# Shaping a nanobody against a Megasphaera cupin protein

The target is a cupin domain-containing protein from Megasphaera, and the sequence shown may be just one domain of it. Its site combines strands, rich in hydrophobic and aromatic side chains, with neighboring loops.

Target sequence: MLVIPIGITLLLGQFVHNTYLLAALAAALPAPPSPSKVSAMLKHTKGAVFPVGTYNAGNVHHFTGDSYVAPLSQGKVPVADVTFVNGAHTYWHVHHGTSQTLLAVSGKGYYQIAGQAPQVLLPGQSVTIPKGIRHWHGAAPGQMFQHIAVMEPVQGAWTEWFIPVDEQLFQSLS

Starting binder, a 113-residue nanobody: DVQLVESGGGLVQPGGSLRLSCAASESDFWKYSWAWYRQGPGEQRELVAVIDVLGSASYADSVKGRFTISRDNAKNMVYLLMSNLRPEDTAVYYCNRVGGRPWGQGTQVTVSS

This is the structural model for those sequences.
């Protein structure tokens, strides 16, 4: 069962599910690990005290690799934690009309603002990505990474997704 | 278990606007990402807009700049404000949590000159 991604019908979106499909990349991907398995993987990681939550199914076509999201707040300010497994990371994207603050909790991550070098995110570090700024973030290659995300609740704000992070650039990070 | 009631559809001229509403009987509404989908005649259901647990919205290319998704966690409501409607927006519109089942009955939007 394939979900057709918003805004990314250009490359692989046309290789949809055939009931299924022509050869190129139609083969089923391995199932992502269960949240309880991911929690067990994090059990020995310093600072991993927040829940893993559920698989980030709504963004499978906007992320490289597997990620998990646990909502943490019921108030007006949305707060969630995001767990990236084994080097998982977002595509390049922009938050229009709102900013996003990332608070690193466990593991090792990176973020990169377009036009700048990637910056490491280690537990205890934080960054606020201003509205309108093209960026990506996620786990360092081969690493686990968990961060809290806080977004300003702005009516009409939205996220625009672009292309994946260049694989060779990503793998050059440590 | 989950009941989904879509409303607000109707007949509208090109360039017009409509606001769709989705009432969800989900007790943990705030914990999910919510989405609007649409299905045109003879077509597969396609994703139109998503709003996640952080309130971050994203859109299909065909509707960017014209549609706005929003959520009200206190009322268990999801909305889709549609502006500058075109004939190709004609479809039955469905809401659901991302990955959710079953589907509601949907609400018909018809854009015709």
């Amino acid at each position: 069962m394939l979900v057709i991604p918003i805004g990314i019908t250009l490359l692989l979106g046309q290789f949809v599910h055939n009931t299924y499909l022509l050869a190129a990349l139609a083969a089923a991907l391995p199932a992502p690990p269960s949240p309880s398995k991911v929690s067990a993987m994090l059990k020995h990681t310093k600072g991993a005290v927040f829940p893993v939550g559920t698989y980030n199914a709504g963004n499978v076509h906007h992320f490289t690799g597997d990620s998990y999201v646990a909502p943490l707040s019921q108030g007006k300010v949305p707060v969630a934690d995001v767990t990236f497994v084994n080097g998982a990371h977002t595509y390049w994207h922009v938050h229009h009309g709102t900013s996003q603050t990332l608070l690193a909790v466990s593991g090792k991550g990176y973020y990169q603002i377009a036009g700048q070098a990637p910056q490491v995110l280690l537990p205890g570090q934080s960054v606020t990505i201003p509205k309108g700024i093209r960026h990506w973030h996620g786990a360092a290659p081969g690493q686990m990474f968990q961060h809290i995300a806080v977004m300003e609740p702005v009516q009409g704000a939205w996220t625009e997704w672009f292309i994946p992070v260049d694989e060779q650039l990503f793998q050059s990070l440590s | 278990d989950v009941q989904l009631v879509e409303s607000g559809g109707g007949l509208v001229q090109p360039g017009g606007s409509l606001r769709l509403s989705c009432a969800a009987s989900e007790s943990d509404f705030w914990k999910y990402s919510w989405a609007w989908y649409r299905q045109g005649p003879g077509e597969q259901r396609e994703l139109v807009a998503v709003i996640d647990v952080l309130g971050s919205a994203s859109y299909a290319d065909s509707v960017k700049g014209r549609f706005t998704i929003s959520r009200d966690n206190a009322k268990n409501m999801v909305y889709l404000l549609m502006s500058n409607l075109r004939p190709e927006d004609t479809a039955v519109y469905y809401c659901n949590r991302v990955g959710g089942r079953p589907w509601g009955q949907g609400t018909q939007v018809t854009v015709s000159s």

Numbering runs sequentially along each chain and follows no antibody scheme. All structures and changes in binding described here are computed predictions, unconfirmed by measurement.

The binder's CDR2 loop initially lies against target Pro78 to Ala80, Ala149, Met151, Trp158 and Thr159, while CDR1 meets target Pro71, Ser73 and Gln74. Every substitution is in the binder. Each design is built on and compared with the current lead, the best design up to that point.

## CDR2 beside the Thr159 strand

What happens when Trp30Arg is paired with Ala57Thr? Binder Trp30 rests on target Pro71, Ser73 and Gln74, while binder Ala57 touches target Trp158 and shares a backbone hydrogen bond with Thr159.

Prediction: The design scores below the current lead. Arg30 still touches Pro71 and Gln74, and Thr57 hydrogen-bonds to Thr159 and Trp161, but binder Leu54 loses target Met151 and binder Tyr59 loses Trp158. Branched threonine may displace CDR2, though either substitution could contribute.

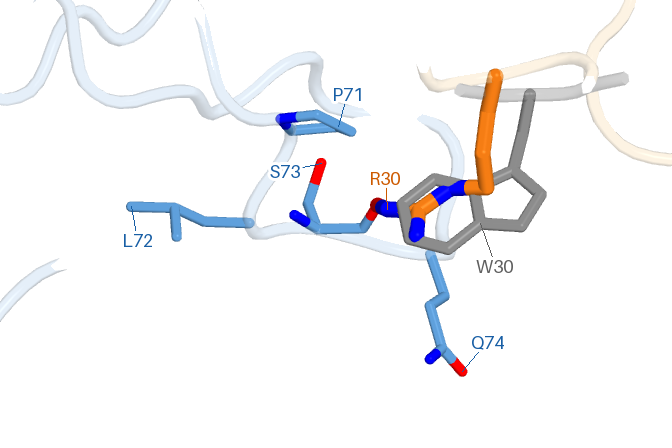
Trp30Arg near target Pro71, Ser73 and Gln74, with the old side chain gray, the new one orange and target residues blue. Throughout, dashed lines are the polar contacts of just the one model drawn; only those that persist from model to model count as bonds in the text.

How do Lys31Arg and Ser58Leu fare together? Binder Lys31 lies against target Pro71, and Ser58 only grazes target His62, Thr159 and Trp161.

Prediction: This pair is inferior by the score. No reliable binding arrangement emerges, so contacts cannot explain the loss.

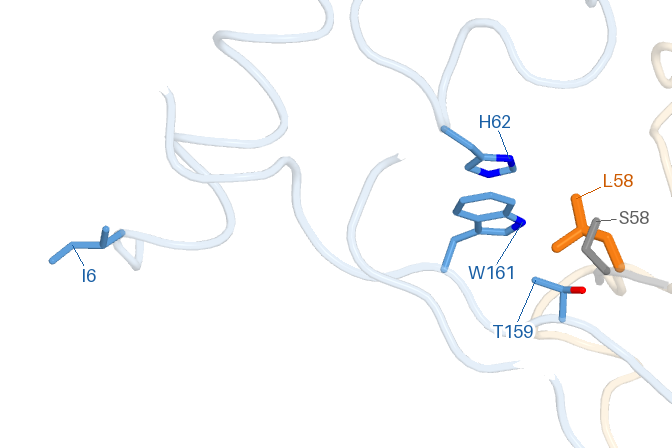
Ser58Leu beside target His62, Thr159 and Trp161.

What about Val50Gly with Ser58Val? Binder Val50 has no consistent contact with the target, and Ser58 makes only its glancing ones.

Prediction: The result scores below the current lead. Val58 settles against target Thr159 and Gly50 stays out of contact, but the binder shifts position. Removing the Val50 side chain may deprive CDR2 of internal support, although the two effects cannot be separated.

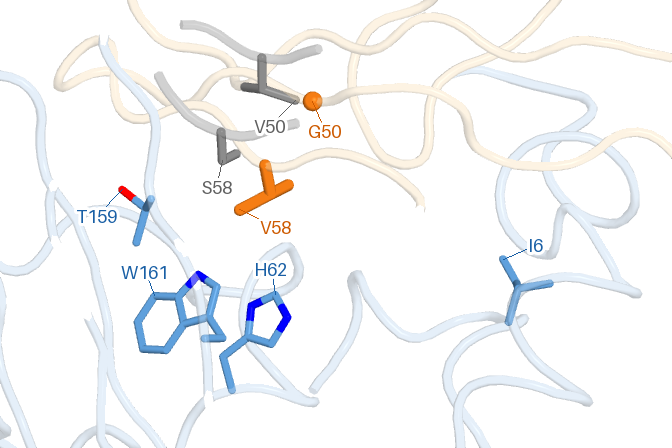
Ser58Val and Val50Gly, with target His62, Thr159 and Trp161.

What follows from Ala57Phe plus Val98Asp? Binder Ala57 sits against target Trp158 and Thr159, and Val98, in CDR3, covers the target's own Ala57 and Gly58.

Prediction: The design falls far below the current lead in score and has no dependable bound structure. A ring could crowd the backbone pairing, and aspartate would put charge at a nonpolar contact.

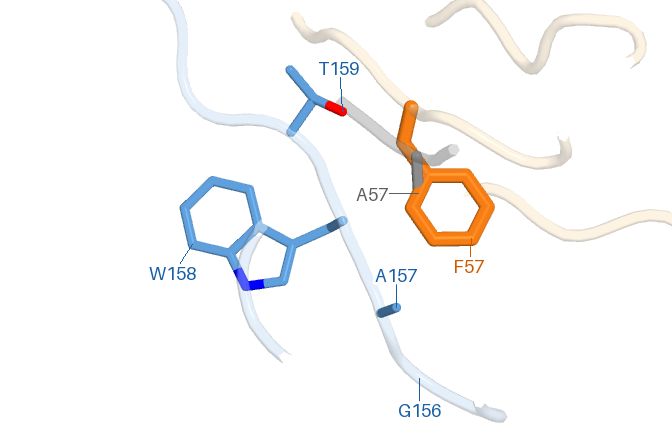
Ala57Phe near target Ala157, Trp158 and Thr159.

How does Ala57Tyr do alongside Ser58Ile? These replace the binder alanine that pairs with target Thr159 and the serine that skims His62, Thr159 and Trp161.

Prediction: It is far inferior by the score, and the binder cannot be placed with confidence. Two bulkier neighbors may keep the backbones apart.

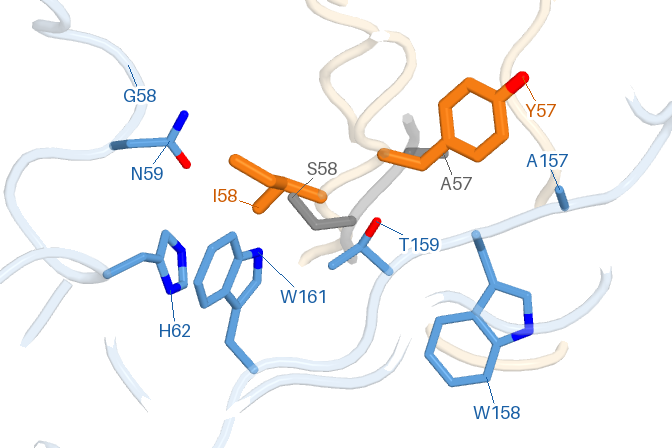
Ala57Tyr and Ser58Ile among target His62, Trp158, Thr159 and Trp161.

## The CDR2 turn and CDR1

What does Gly55Trp do on its own? Binder Gly55 has no side chain and no regular contact with the target.

Prediction: The design scores above the current lead and takes its place. Trp55 lies against target Lys76, Pro78 and Pro153. Proline rings and the hydrocarbon stem of lysine suit a flat aromatic partner, so the gain probably comes from covering unused surface.

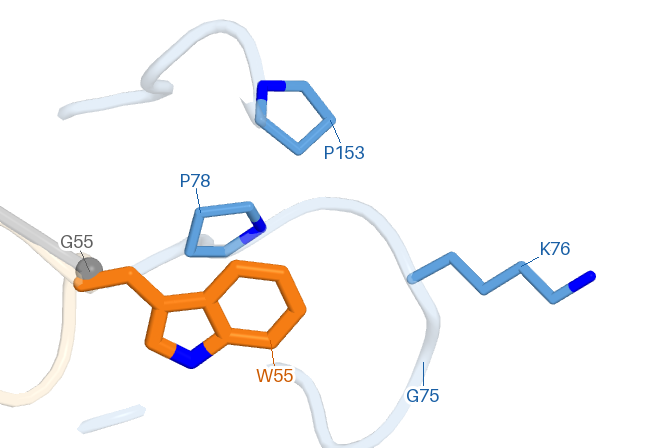
Gly55Trp near target Lys76, Pro78 and Pro153.

With Trp55 in place, what comes of Leu54Ile and Ser56Phe? Binder Leu54 nestles among target Pro78, Val79, Ala80, Ala149 and Met151, while Ser56 hydrogen-bonds to target Thr159.

Prediction: The pair scores far below the current lead, with no trustworthy model of the complex. Isoleucine branches closer to the backbone than leucine, and phenylalanine has a rigid ring, so either may fit poorly.

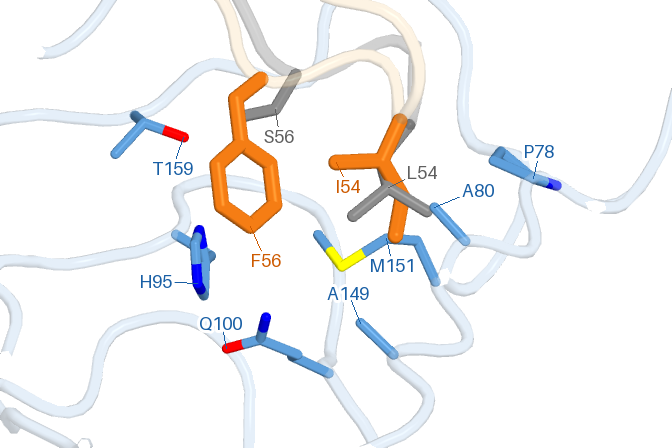
Leu54Ile and Ser56Phe with target Pro78, Ala80, Ala149, Met151 and Thr159.

What is the effect of Trp30Phe with Val53Phe? Both original binder residues touch target Pro71, and Trp30 also reaches Ser73 and Gln74.

Prediction: By the score, this design is far inferior. Its placement is too uncertain to reveal a cause, though a ring at position 53 might crowd the area around Pro71.

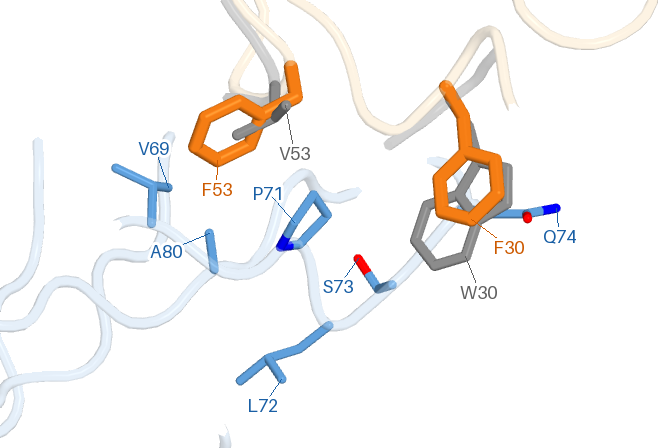
Val53Phe and Trp30Phe near target Val69, Pro71, Ser73 and Gln74.

How does Trp30Arg fare when its partner is Ser56Met? Binder Trp30 covers target Pro71, Ser73 and Gln74, and Ser56 has its hydrogen bond to target Thr159.

Prediction: The combination is superior by the score and becomes the current lead. Met56 reaches target His95, Thr98, Met151, Ala157, Trp158 and Thr159. Arg30 hydrogen-bonds to the Ser73 backbone and touches Gln74, while binder Val53 trades Pro71 for Val69. Flexible methionine plausibly fills space that serine leaves empty, but this design cannot divide the credit.

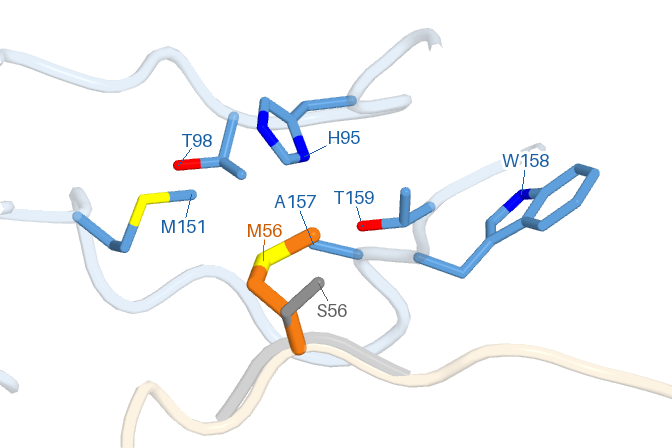
Ser56Met among target His95, Thr98, Met151, Ala157, Trp158 and Thr159.

## CDR2 along the Trp158 edge

On the current lead, now carrying Arg30, Trp55 and Met56, what does Ala57Leu do? Binder Ala57 still touches target Trp158 and pairs with the Thr159 backbone.

Prediction: It scores far below the current lead. Leu57 keeps both interactions, and binder Asp52 gains a hydrogen bond to target Asn59, yet Met56 loses Thr98, Ala157 and Trp158. The extra bulk apparently pushes its neighbor out of place.

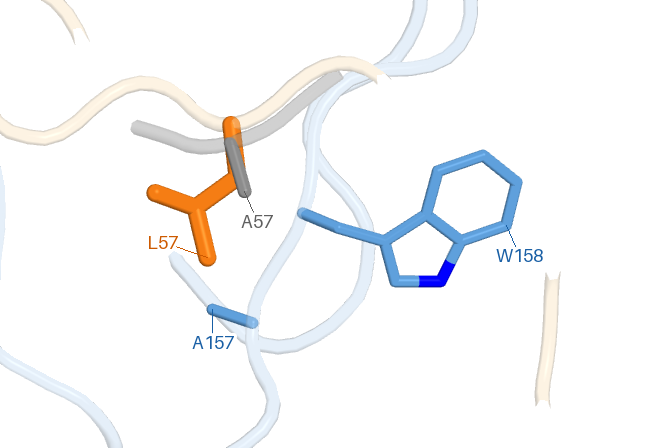
Ala57Leu beside target Ala157 and Trp158.

What happens with Trp55Gly and Val98Ile? Binder Trp55 leans on target Lys76 and Pro78, and Val98 on target Ala57 and Gly58.

Prediction: This design is inferior by the score. Ile98 preserves valine's contacts, whereas Gly55 merely brushes target Ala157. Losing the aromatic ring is the likelier cause, given the earlier gain from Gly55Trp alone.

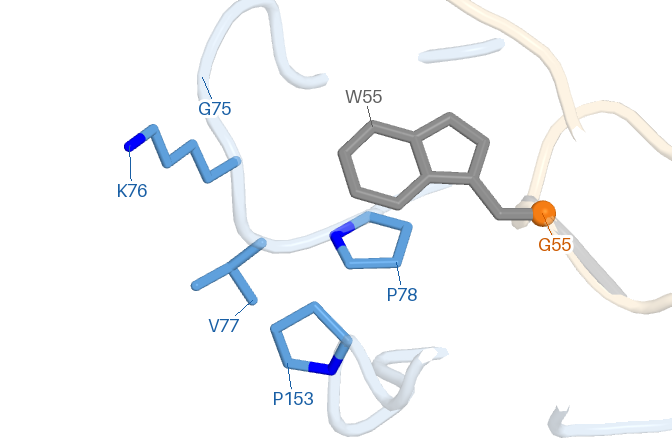
Trp55Gly near target Lys76, Pro78 and Pro153.

What do Ala57Gly and Ser58Glu do together? Binder Ala57 has its contacts with target Trp158 and Thr159, while Ser58 hardly reaches Thr159 and Trp161.

Prediction: Scoring above the current lead, this design replaces it. Gly57 forms backbone hydrogen bonds with both target Ala157 and Thr159, and Glu58 hydrogen-bonds to His62 while lying against it and Trp161. Binder Val53 regains Pro71, though Met56 loses Thr159. Glycine probably lets the backbones draw closer, and glutamate offers both reach and a polar tip. Their separate shares are unknown.

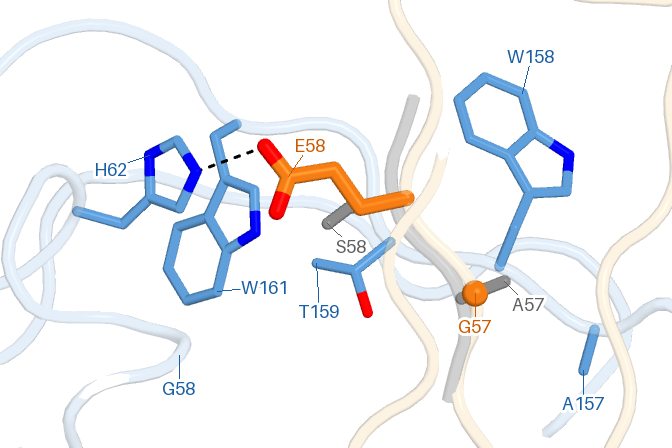
Ala57Gly and Ser58Glu with target His62, Ala157, Thr159 and Trp161.

With Gly57 and Glu58 carried forward, how does Gly57Val fare? The binder's glycine pairs with the backbones of target Ala157 and Thr159.

Prediction: Valine leaves the design far inferior by the score. It touches Trp158 and keeps the Thr159 bond but loses the one to Ala157. As with leucine, binder Asp52 gains target Asn59 while Met56 loses Thr98, Ala157 and Trp158, again suggesting too little room.

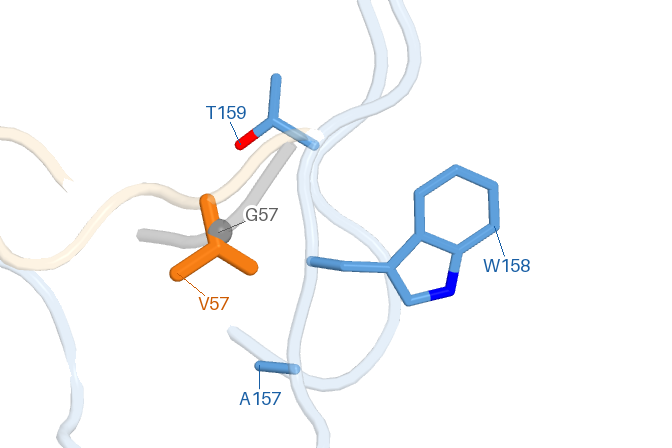
Gly57Val beside target Ala157, Trp158 and Thr159.

## Across the three binding loops

What does Asp28Asn change? Binder Asp28, in CDR1, makes no lasting contact with the target.

Prediction: The score is about level, and the current lead stays. Asn28 also remains out of contact, so removing this charge seems to matter little.

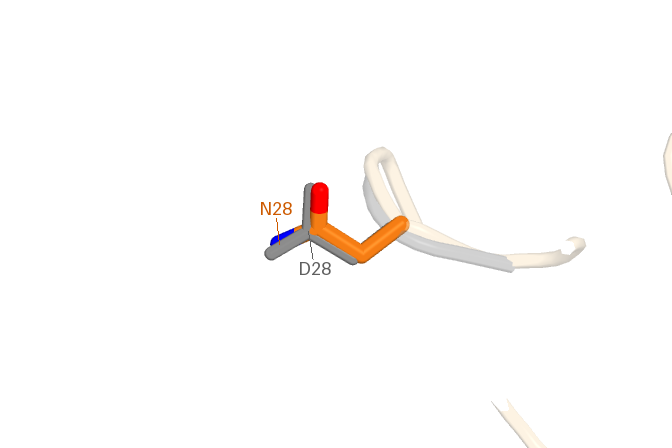
Asp28Asn, with no target residue near enough to draw.

What is the effect of Met56Ser alone? Binder Met56 lies among target His95, Thr98, Met151, Ala157 and Trp158.

Prediction: The design scores below the current lead. Ser56 hydrogen-bonds to Thr159, including its backbone, but gives up methionine's packing. This single substitution shows that methionine contributes in its own right, probably by filling the space between those residues.

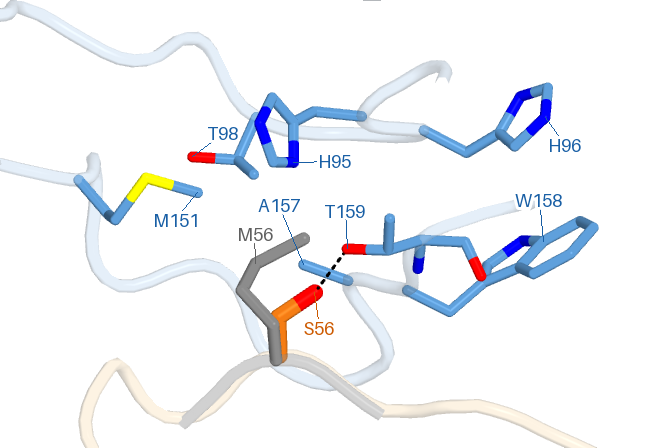
Met56Ser near target His95, Thr98, Met151, Trp158 and Thr159.

How do Arg30Tyr and Tyr59His perform? Binder Arg30 touches target Pro71 and hydrogen-bonds to the Ser73 backbone, while Tyr59 rests on target Trp158.

Prediction: Together they are far inferior by the score. Tyr30 contacts Pro71 and hydrogen-bonds to Gln74, but His59 has no stable partner. Binder Val53, Leu54 and Glu58 also lose target Val69, Ala149 and Trp161, respectively. The losses suggest that CDR2 loosens, though either substitution could be responsible.

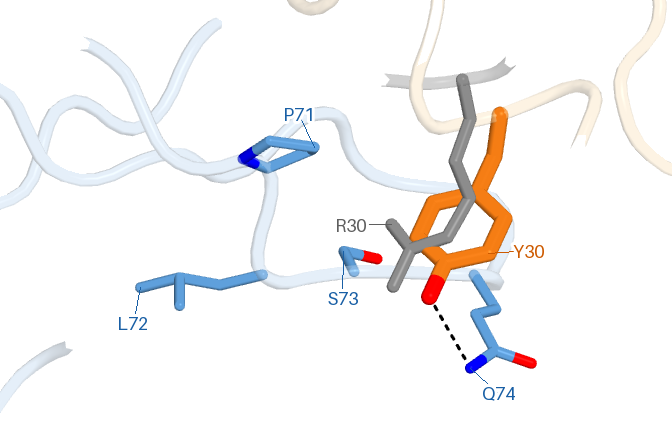
Arg30Tyr near target Pro71, Ser73 and Gln74.

What about Arg30Leu with Gly57Leu? Binder Arg30 engages target Pro71 and Ser73, and Gly57 pairs with target Ala157 and Thr159.

Prediction: The design scores far below the current lead and yields no convincing bound structure. Leucine's side chain cannot make arginine's hydrogen bond, and the earlier result for leucine at position 57 makes crowding plausible.

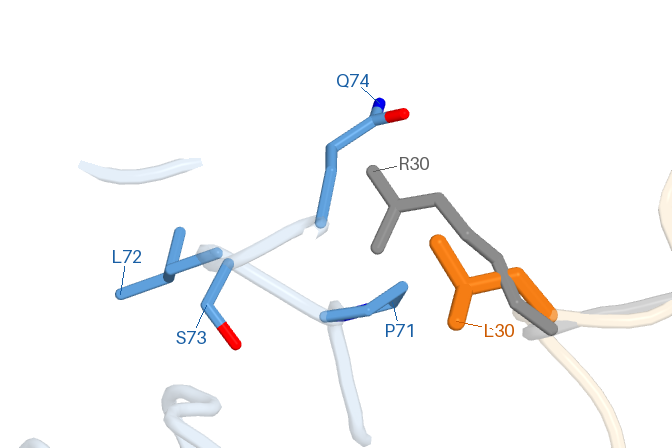
Arg30Leu beside target Pro71, Ser73 and Gln74.

What does Gly100Ser do? Binder Gly100, in CDR3, has no persistent target contact.

Prediction: The score is essentially unchanged, so the current lead is kept. Ser100 finds no steady partner either, and a new contact between binder Tyr32 and target Thr54 brings no evident benefit.

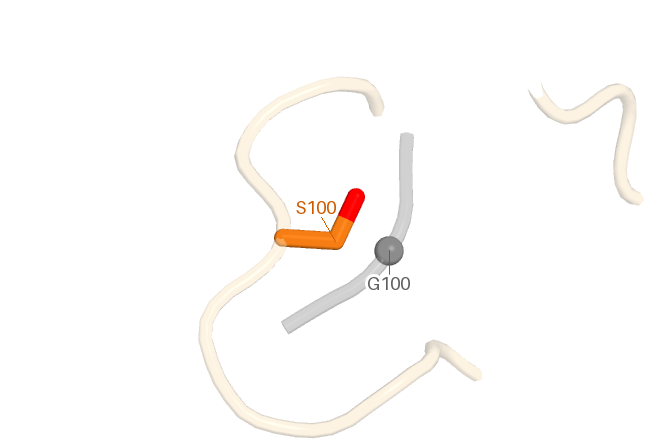
Gly100Ser, with no target residue close enough to show.

## The whole interface

The best design overall carries Trp30Arg, Gly55Trp, Ser56Met, Ala57Gly and Ser58Glu. It scores far above the starting nanobody in predicted binding, and its interface is modelled with confidence.

Final sequence: DVQLVESGGGLVQPGGSLRLSCAASESDFRKYSWAWYRQGPGEQRELVAVIDVLWMGEYADSVKGRFTISRDNAKNMVYLLMSNLRPEDTAVYYCNRVGGRPWGQGTQVTVSS

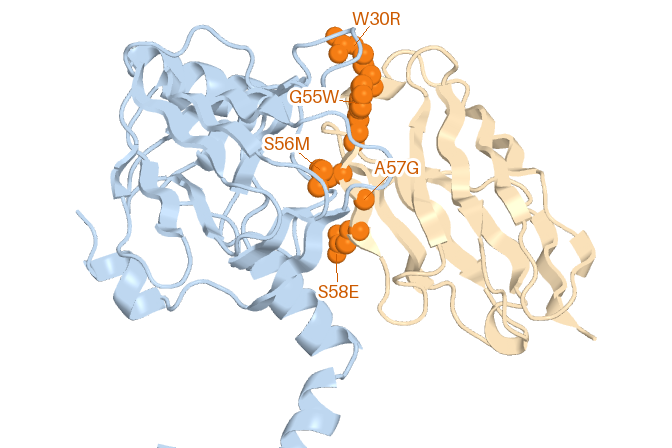
The final complex, with the target pale blue, the binder pale orange and side chains that differ from the start as orange spheres.

The predictions favor a binder whose CDR2 carries most of the interface. Leu54 occupies the hydrophobic patch from target Pro78 to Met151. Position 55 benefits from a broad aromatic ring over Lys76 and Pro78, and position 56 from a long, flexible, nonpolar side chain reaching His95, Thr98 and Met151. Position 57 favors minimal size, with glycine pairing to the backbones of Ala157 and Thr159. Beside it, Glu58 meets His62 and Trp161, while Tyr59 and framework Lys64 rest on Trp158.

Around this core, binder Arg30, Lys31 and Val53 gather at target Pro71, and Val98 covers target Ala57 and Gly58. The individual value of Arg30 and Glu58 remains uncertain, and the small changes at positions 28 and 100 offer no predicted gain.

The predictions argue most clearly against anything larger than alanine at binder position 57, and against shrinking Trp55 or Met56. Hydrophobic residues at 58 and replacements for Val53, Leu54 or Tyr59 also fare poorly, though they appear only in paired substitutions. What the models favor is added contact that leaves the close backbone pairing and its neighboring packing intact.